The target is a carboxymuconolactone decarboxylase-like domain-containing protein from Friedmanniomyces endolithicus.

Target sequence: MLVGLGEATQGVLPLDAREVVSLVCAAHFGSVYATQAHTEIAMKLKLLSHAQCQSITAGEKAEGMSEVGNLAYETAYFLLNVRGPLSQELWDQCLRAFGKEGTVGLVHYVALCTWTSIALNAAM

Starting nanobody, numbered sequentially along its chain: EVQLVESGGGVVQPGGSLRLSCAASGSTLSRNDVAWYRQAPGKQRELVALIGYGDYTVSADSVKGRFTISRVNAKDTVYLQMNSLRPEDTALYYCYMLEHLGVGFGEYWGQGTLVTVSS

Structure prediction before any mutation:
């Protein structure tokens, strides 16, 4: 089921938002490999600048991102760092920016990145 | 083995049009990020246009309004429609695919197709 989840979540996200989530998760779990891989992806595809990738991997919100990039950052950060349900305010912002399918996809992509990051850290 | 094959290059006068095609064997383009890069003599390879899964696109500023990337899933083919061609568009154009592999990625390059815009 993880392959099907990956396909469903990747396909509904703008590409820059996808990479923002990947980098937030990589930073959160301390994955050097994922940090390097997604920095390369974002730069090769011109989705984020090197400075933006460095900010996110340092645990900071990058300047100059798109609206969906900013929301992806805030939502991923919240889901990883704040106990309890996602705030109604962030949920509503995501619905407006991503629609229902995209919002569900964003949340599940954070979950997918979390699952793979834990597995990678365990395997070293 | 994944292979990308470009076609559609050629010689064209300024103001003309060409359509480049990219097809894959050993993988599918419809489920991956696919891009066109170009390299002019003496210059670094540069991203021209990108289409992601779900058909979000990005184009370089130098080609916006003139070049359009598209995908036809039934044919598993990615196209670059190039209009209003200029001599500075002369380059070897490469198809590039980025394949997500969970925590990492694979990257694949085609052999390139030559576009020459000459007056």
């Amino acid at each position: 089921m993880l392959v099907g989840l990956g396909e469903a979540t990747q396909g509904v996200l703008p590409l820059d938002a996808r990479e923002v989530v990947s980098l937030v998760c990589a930073a959160h779990f301390g994955s050097v490999y994922a940090t390097q891989a997604h920095t390369e992806i974002a730069m090769k595809l011109k989705l984020l600048s090197h400075a933006q990738c460095q900010s996110i991997t340092a645990g900071e919100k990058a300047e100059g991102m798109s609206e969906v990039g900013n929301l992806a950052y805030e939502t991923a950060y919240f889901l990883l760092n704040v106990r309890g349900p996602l705030s109604q305010e962030l949920w509503d912002q995501c619905l407006r920016a991503f629609g229902k399918e995209g919002t569900v996809g964003l949340v599940h992509y954070v979950a997918l990145c979390t699952w793979t990051s834990i597995a990678l850290n365990a395997a070293m | 083995e994944v292979q990308l094959v470009e076609s559609g290059g050629g010689v064209v006068q300024p103001g003309g049009s060409l359509r480049l095609s990219c097809a894959a064997s050993g993988s599918t383009l419809s489920r991956n990020d696919v891009a066109w890069y170009r390299q002019a003599p003496g210059k670094q390879r540069e991203l021209v246009a990108l289409i992601g899964y779900g058909d979000y696109t990005v184009s370089a500023d130098s080609v916006k309004g003139r070049f359009t990337i598209s995908r036809v899933n039934a044919k598993d083919t990615v196209y670059l429609q190039m209009n209003s061609l200029r001599p500075e568009d002369t380059a070897l154009y490469y198809c590039y695919m980025l394949e997500h592999l969970g925590v990492g990625f694979g990257e694949y390059w085609g052999q390139g197709t030559l576009v020459t815009v000459s007056s």

Every structure and binding outcome described here was computed, not measured.

## Mutant 1

Engineered into the starting nanobody, V58D+G104L+E107L was predicted to loosen binding. Binder Glu107 had formed a salt bridge with target Lys44, while the binder's Gly104 and Val58 had made little or no contact. Leucine cannot pair with a charge, a plausible cost, but the mutant had no reliable pose in which to check this.

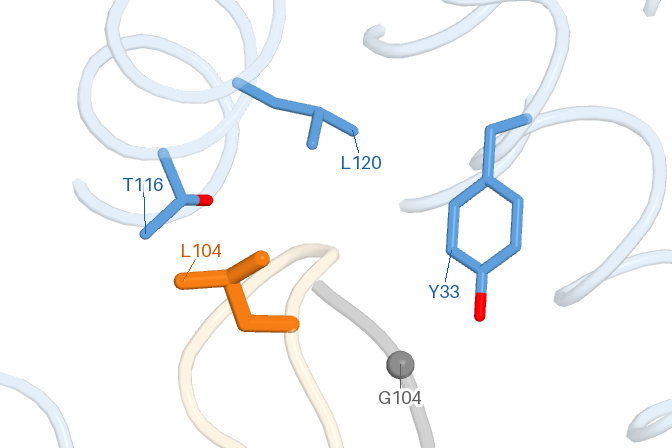
G104L is shown with target Tyr33, Thr116 and Leu120, with the old residue in gray, the new in orange and the target's in blue. Each close-up shows one of several predicted models, with close polar atoms joined by dashes; the discussion ignores those that don't recur across predictions.

## Mutant 2

Owing to Y53I+L98G+F105Q, the modelled complex weakened. In CDR3, binder Leu98 had rested on target Ile41 and Leu45, and binder Phe105 on target Ala37, Glu40 and Ile41. In CDR2, Tyr53 had lain against target Gln10 and Gly11. Glycine and glutamine probably stripped away useful hydrophobic surface, although no dependable pose emerged.

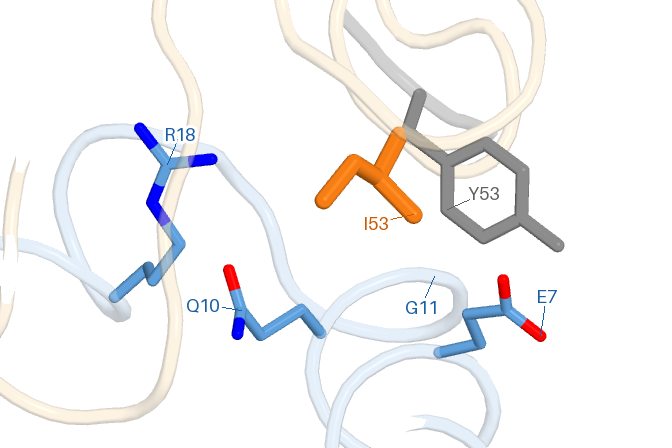
Y53I is shown with target Glu7, Gln10, Gly11 and Arg18.

## Mutant 3

For the Y56W+Y96N variant, the predicted strength of binding shrank. Binder Tyr56 had covered target Leu13 and Pro14, and binder Tyr96 had grazed target Lys44 and Leu45. One ring grew and the other gave way to a small amide, but the mutant's placement was too uncertain to say which mattered.

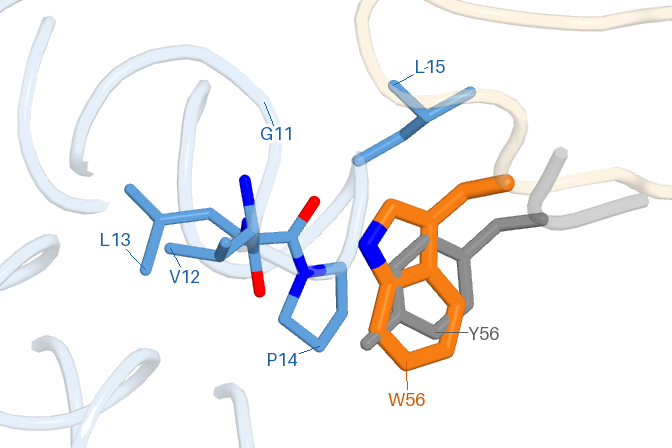
Y56W is shown with the target stretch from Gly11 to Leu15.

## Mutant 4

Built into the starting nanobody, Y53F+Y56D loosened binding in the prediction. Binder Phe53 lost only a hydroxyl, whereas binder Asp56 put a charge where a ring had met the target's nonpolar Leu13 and Pro14. The latter seemed the harsher change, but again there was no trustworthy pose.

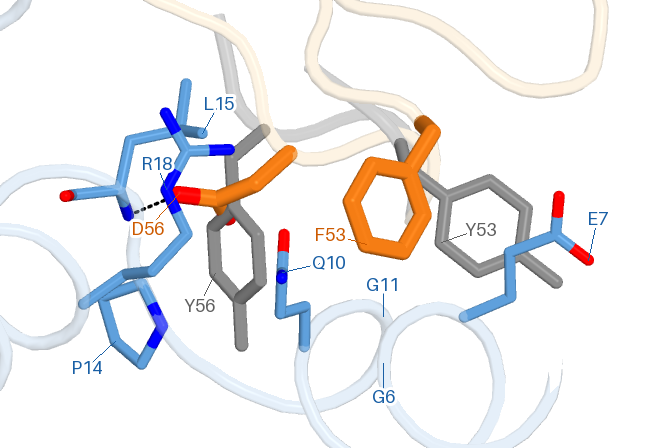
Y53F+Y56D is shown with target residues including Gln10, Gly11, Pro14 and Leu15.

## Mutant 5

Owing to L50A+L101V, the computed complex strengthened greatly, and this became the working design. Binder Leu50 had pressed on target Leu15 and Leu45; alanine only brushed Leu45. Binder residue 101 made no lasting contact before or after.

Elsewhere, binder Val58 reached target Leu47 and binder Phe105 reached target Lys44, while binder His100 stopped packing against target Arg18. A smaller residue 50 may have let its neighbours settle, but the contacts did not readily explain so large a gain.

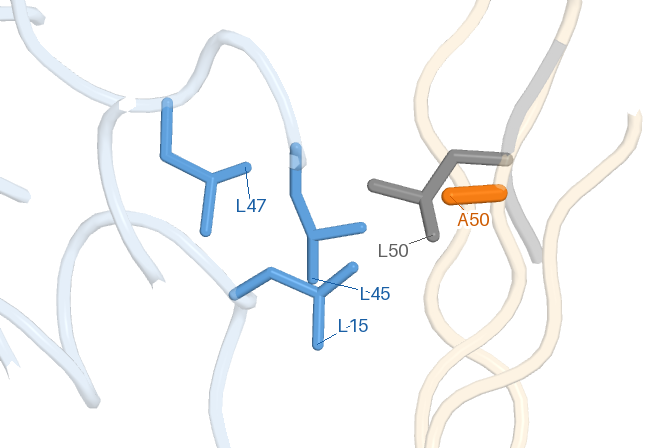
L50A is shown with target Leu15, Leu45 and Leu47.

## Mutant 6

For the L98P+G104R+F105I variant, predicted binding strength fell sharply. Binder Pro98 scarcely reached target Ile41, and binder Arg104 found no steady partner. Binder Ile105 merely skimmed target Tyr33 and Ala37, where phenylalanine had spanned the helix from Ala37 to Lys44. Binder Glu107 also came close to the like-charged target Glu40. Poorer coverage of this helix probably contributed.

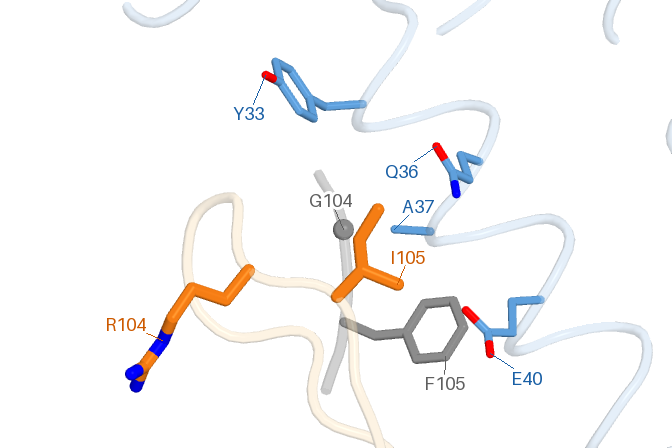
F105I and G104R are shown with target Tyr33, Gln36, Ala37 and Glu40, with the old binder laid onto the new pose.

## Mutant 7

Engineered into the working design, Y56R+V103I was expected to loosen binding. Binder Ile103 met the same target residues as valine had: Tyr33, Ala34 and Leu120. Binder Arg56 stayed on target Leu13 and Pro14, added Leu15, and traded packing on Val12 for a hydrogen bond to its backbone. These contacts offered no clear explanation.

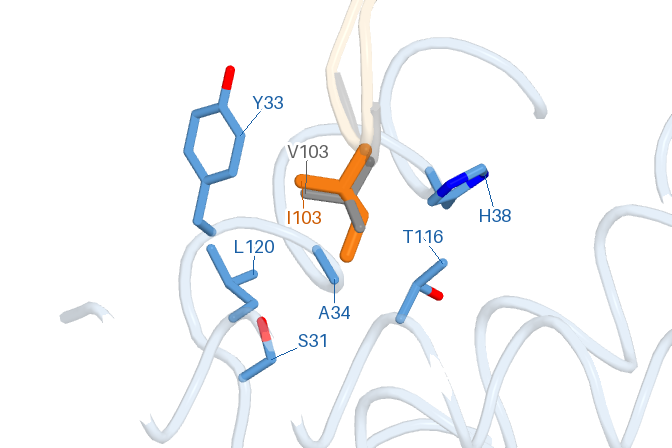
V103I is shown with target residues including Tyr33, Ala34 and Leu120.

## Mutant 8

Owing to D33E+Y53E, the predicted complex weakened severely. In CDR1, Asp33 had paired with target Arg18 and touched target Leu45; glutamate kept the charge but lengthened its reach. Binder Glu53 introduced an acid where tyrosine had lain on target Glu7, Gln10 and Gly11. A strained salt bridge or charge repulsion could have been responsible, but no convincing pose was found.

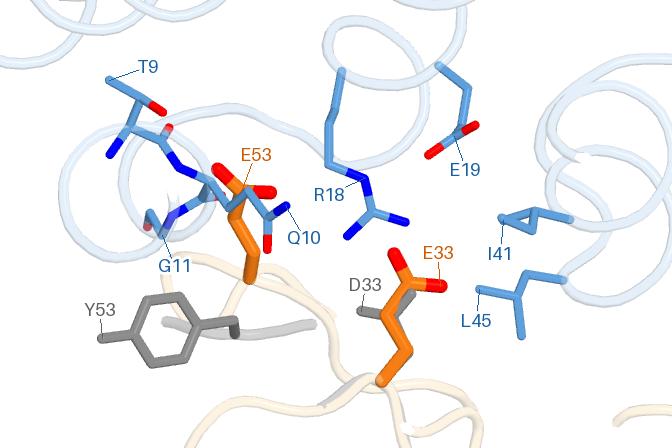
D33E+Y53E is shown with target residues including Gln10, Gly11, Arg18 and Leu45, with the mutant laid onto the earlier pose.

## Mutant 9

For the R31N+Y56G+F105R variant, the computed strength of binding dropped steeply. Binder Asn31 gave up arginine's salt bridge to target Glu7, and binder Gly56 lost the ring that had covered target Val12 to Pro14. Binder Arg105 formed a salt bridge with target Glu40 but left Ile41 and Lys44, and the pose shifted. The new charge pair apparently could not offset these losses.

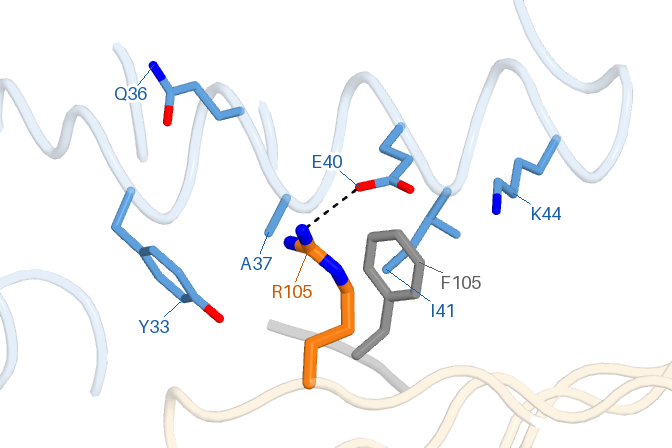
F105R is shown with target residues including Ala37, Glu40, Ile41 and Lys44.

## Mutant 10

Introduced into the working design, G52N+D55Y+L98V greatly loosened modelled binding. Where glycine had hardly touched the target, binder Asn52 leaned on target Leu15 and hydrogen-bonded to the backbone of Leu13. Binder residue 55 remained unengaged.

The shorter binder Val98 held target Ile41 but lost Leu45. The binder's Val103 and Phe105 slipped off target Leu120 and Lys44, respectively, and its Glu107 neared target Glu40. Losses along CDR3 seemed to outweigh the gains in CDR2.

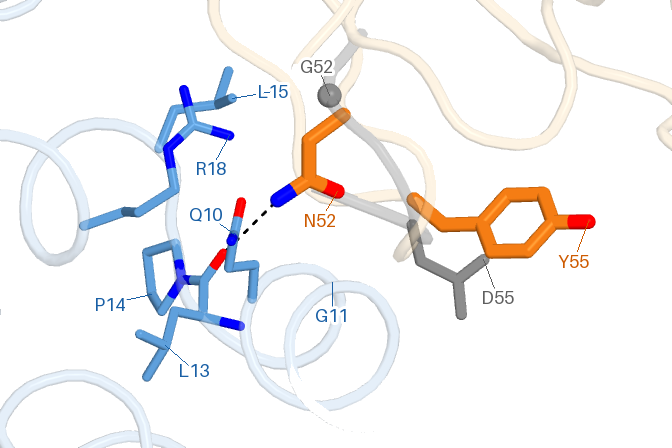
G52N+D55Y is shown with target residues including Leu13, Pro14 and Leu15.

## Mutant 11

Owing to Y53H+Y56F+L98V, the complex was predicted to weaken greatly. Binder Phe56 reproduced tyrosine's packing, and binder His53 exchanged contact with target Gln10 for a hydrogen bond to the backbone of target Glu7. As in mutant 10, binder Val98 fell short of target Leu45 and binder Phe105 left target Lys44. The repetition suggested that valine was too small here, though it was never tested alone.

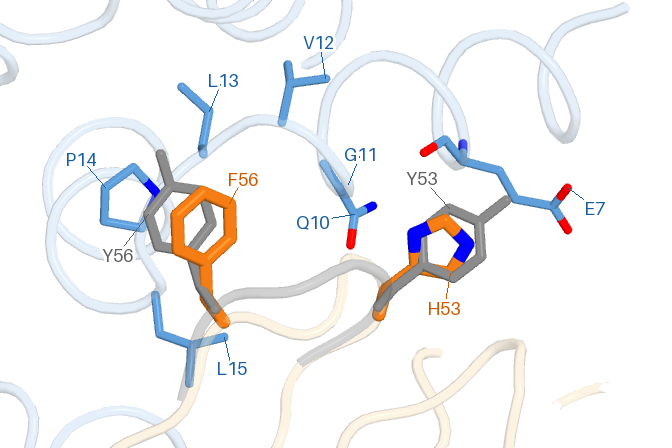
Y53H+Y56F is shown with target Glu7 and the stretch from Gln10 to Leu15.

## Mutant 12

For the Y53I+F105Y variant, the predicted strength of binding grew, making it the working design. Binder Tyr105 kept phenylalanine's packing and added a hydrogen bond to target Glu40. Unlike glutamine, isoleucine or arginine, it offered a polar group while preserving the ring, a likely advantage. Binder Ile53 retained target Gln10 but let go of Glu7 and Gly11. Its presence in mutant 2 as well showed how a change's companions can mask its worth.

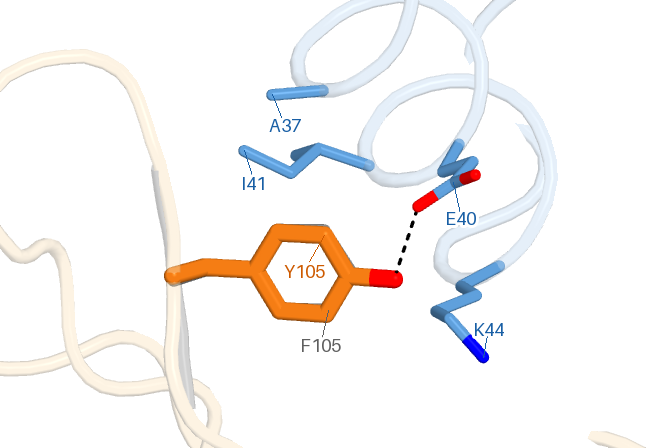
F105Y is shown with target Ala37, Glu40, Ile41 and Lys44.

## Mutant 13

Engineered into the working design, V58K+L98Y loosened predicted binding by a wide margin. Binder Lys58 moved from target Leu47 to Leu45 and Lys46, hydrogen-bonding to the latter's backbone. Binder Tyr98 touched target Ile41 but not Leu45, and its hydroxyl found no target partner. Binder Tyr105 lost its bond to target Glu40 and its contact with Lys44, while binder Glu107 approached that same Glu40. In this pose, CDR3 seemed poorly seated.

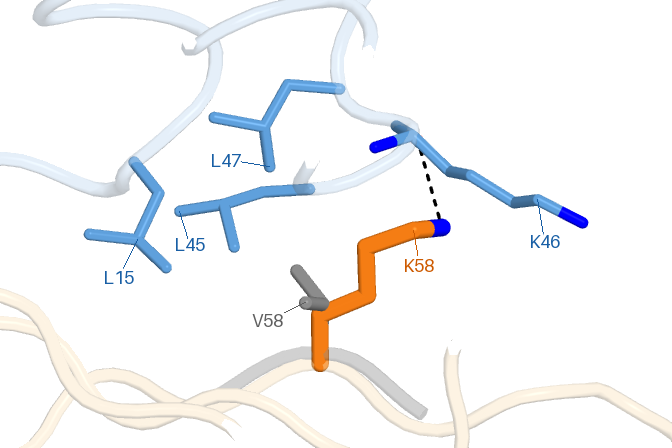
V58K is shown with target Leu15, Leu45, Lys46 and Leu47.

## Mutant 14

Owing to G52E+L98Y+G104L, the modelled complex strengthened, and all three changes entered the working design. The pose shifted, and this time binder Tyr98 lay against target Leu15, Glu19 and Ile41, hydrogen-bonding to Glu19. Binder Glu52 packed against target Leu15 and bonded to its backbone. Binder Leu104 reached target Thr116 and Leu120, where glycine had only grazed Tyr33 and Ala37.

Binder Tyr37 and Tyr96 gained packing on target Lys44, while binder Tyr56 left target Leu13. Since L98Y and G104L had each appeared in a mutant with weaker predicted binding, the benefit probably depended on the combination and its new pose.

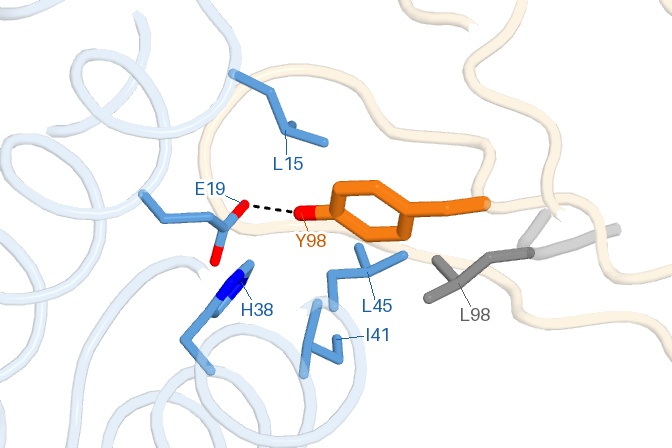
L98Y is shown with target Leu15, Glu19, His38, Ile41 and Leu45.

## Mutant 15

For the H100P+V103P variant, expected binding strength shrank drastically, and no credible pose remained. Binder His100 had hydrogen-bonded to target Gln10, Arg18 and Tyr109. Binder Val103 had nestled against target Ser22, Cys113 and Thr116, its backbone bonding to target His38 and Thr116. Proline lacks a backbone NH and restricts loop shape, so it probably disrupted this network.

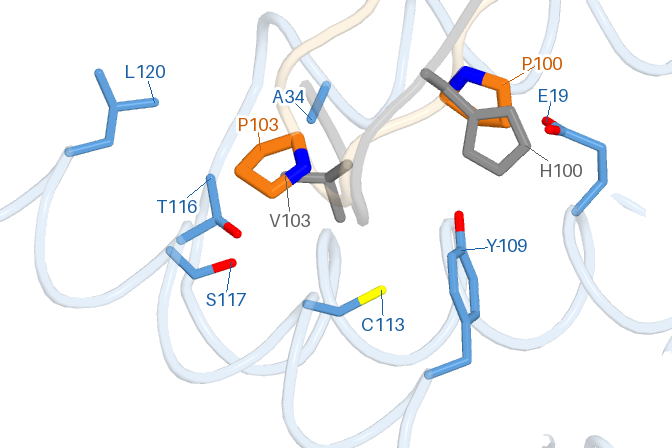
H100P+V103P is shown with target residues including Tyr109, Cys113 and Thr116.

## What the predictions favor

The best design was mutant 14, which carried L50A+G52E+Y53I+L98Y+L101V+G104L+F105Y and was predicted to bind far better than the start.

Final sequence: EVQLVESGGGVVQPGGSLRLSCAASGSTLSRNDVAWYRQAPGKQRELVAAIEIGDYTVSADSVKGRFTISRVNAKDTVYLQMNSLRPEDTALYYCYMYEHVGVLYGEYWGQGTLVTVSS

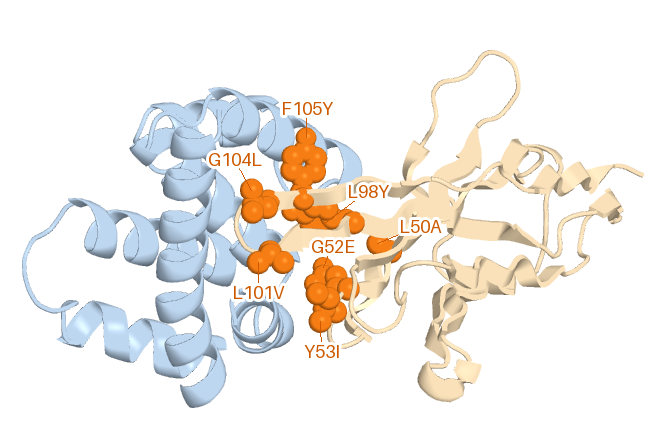
The final complex is shown with the target in pale blue, the binder in pale orange and changed side chains as orange spheres.

The predictions favored a CDR3 that combined packing with hydrogen bonds. Binder position 98 suited a long side chain on target Ile41, finally a tyrosine that also reached Glu19. Position 105 suited an aromatic ring on target Ala37 and Ile41; in the final pose, its hydroxyl bonded to target Tyr33 instead of Glu40. Between them, the binder's aliphatic Val101, Val103 and Leu104 covered the target's helices, while its His100 and the backbone of Gly102 bonded to target Gln10 and Tyr109.

Around this loop, the favored design kept complementary charges: binder Arg31, Asp33 and Glu107 faced target Glu7, Arg18 and Lys44, respectively. The framework's Tyr37 and Leu47 held the target from Lys44 to Lys46. In CDR2, a small Ala50 accompanied Glu52, on the backbone of target Leu15, and Ile53, on target Gly11 and Arg18.

The predictions argued against prolines in CDR3, a smaller residue 98, loss of the ring at 105, disturbed salt bridges, and poses that brought binder Glu107 near target Glu40. Because every mutant combined changes, these preferences remained inferences.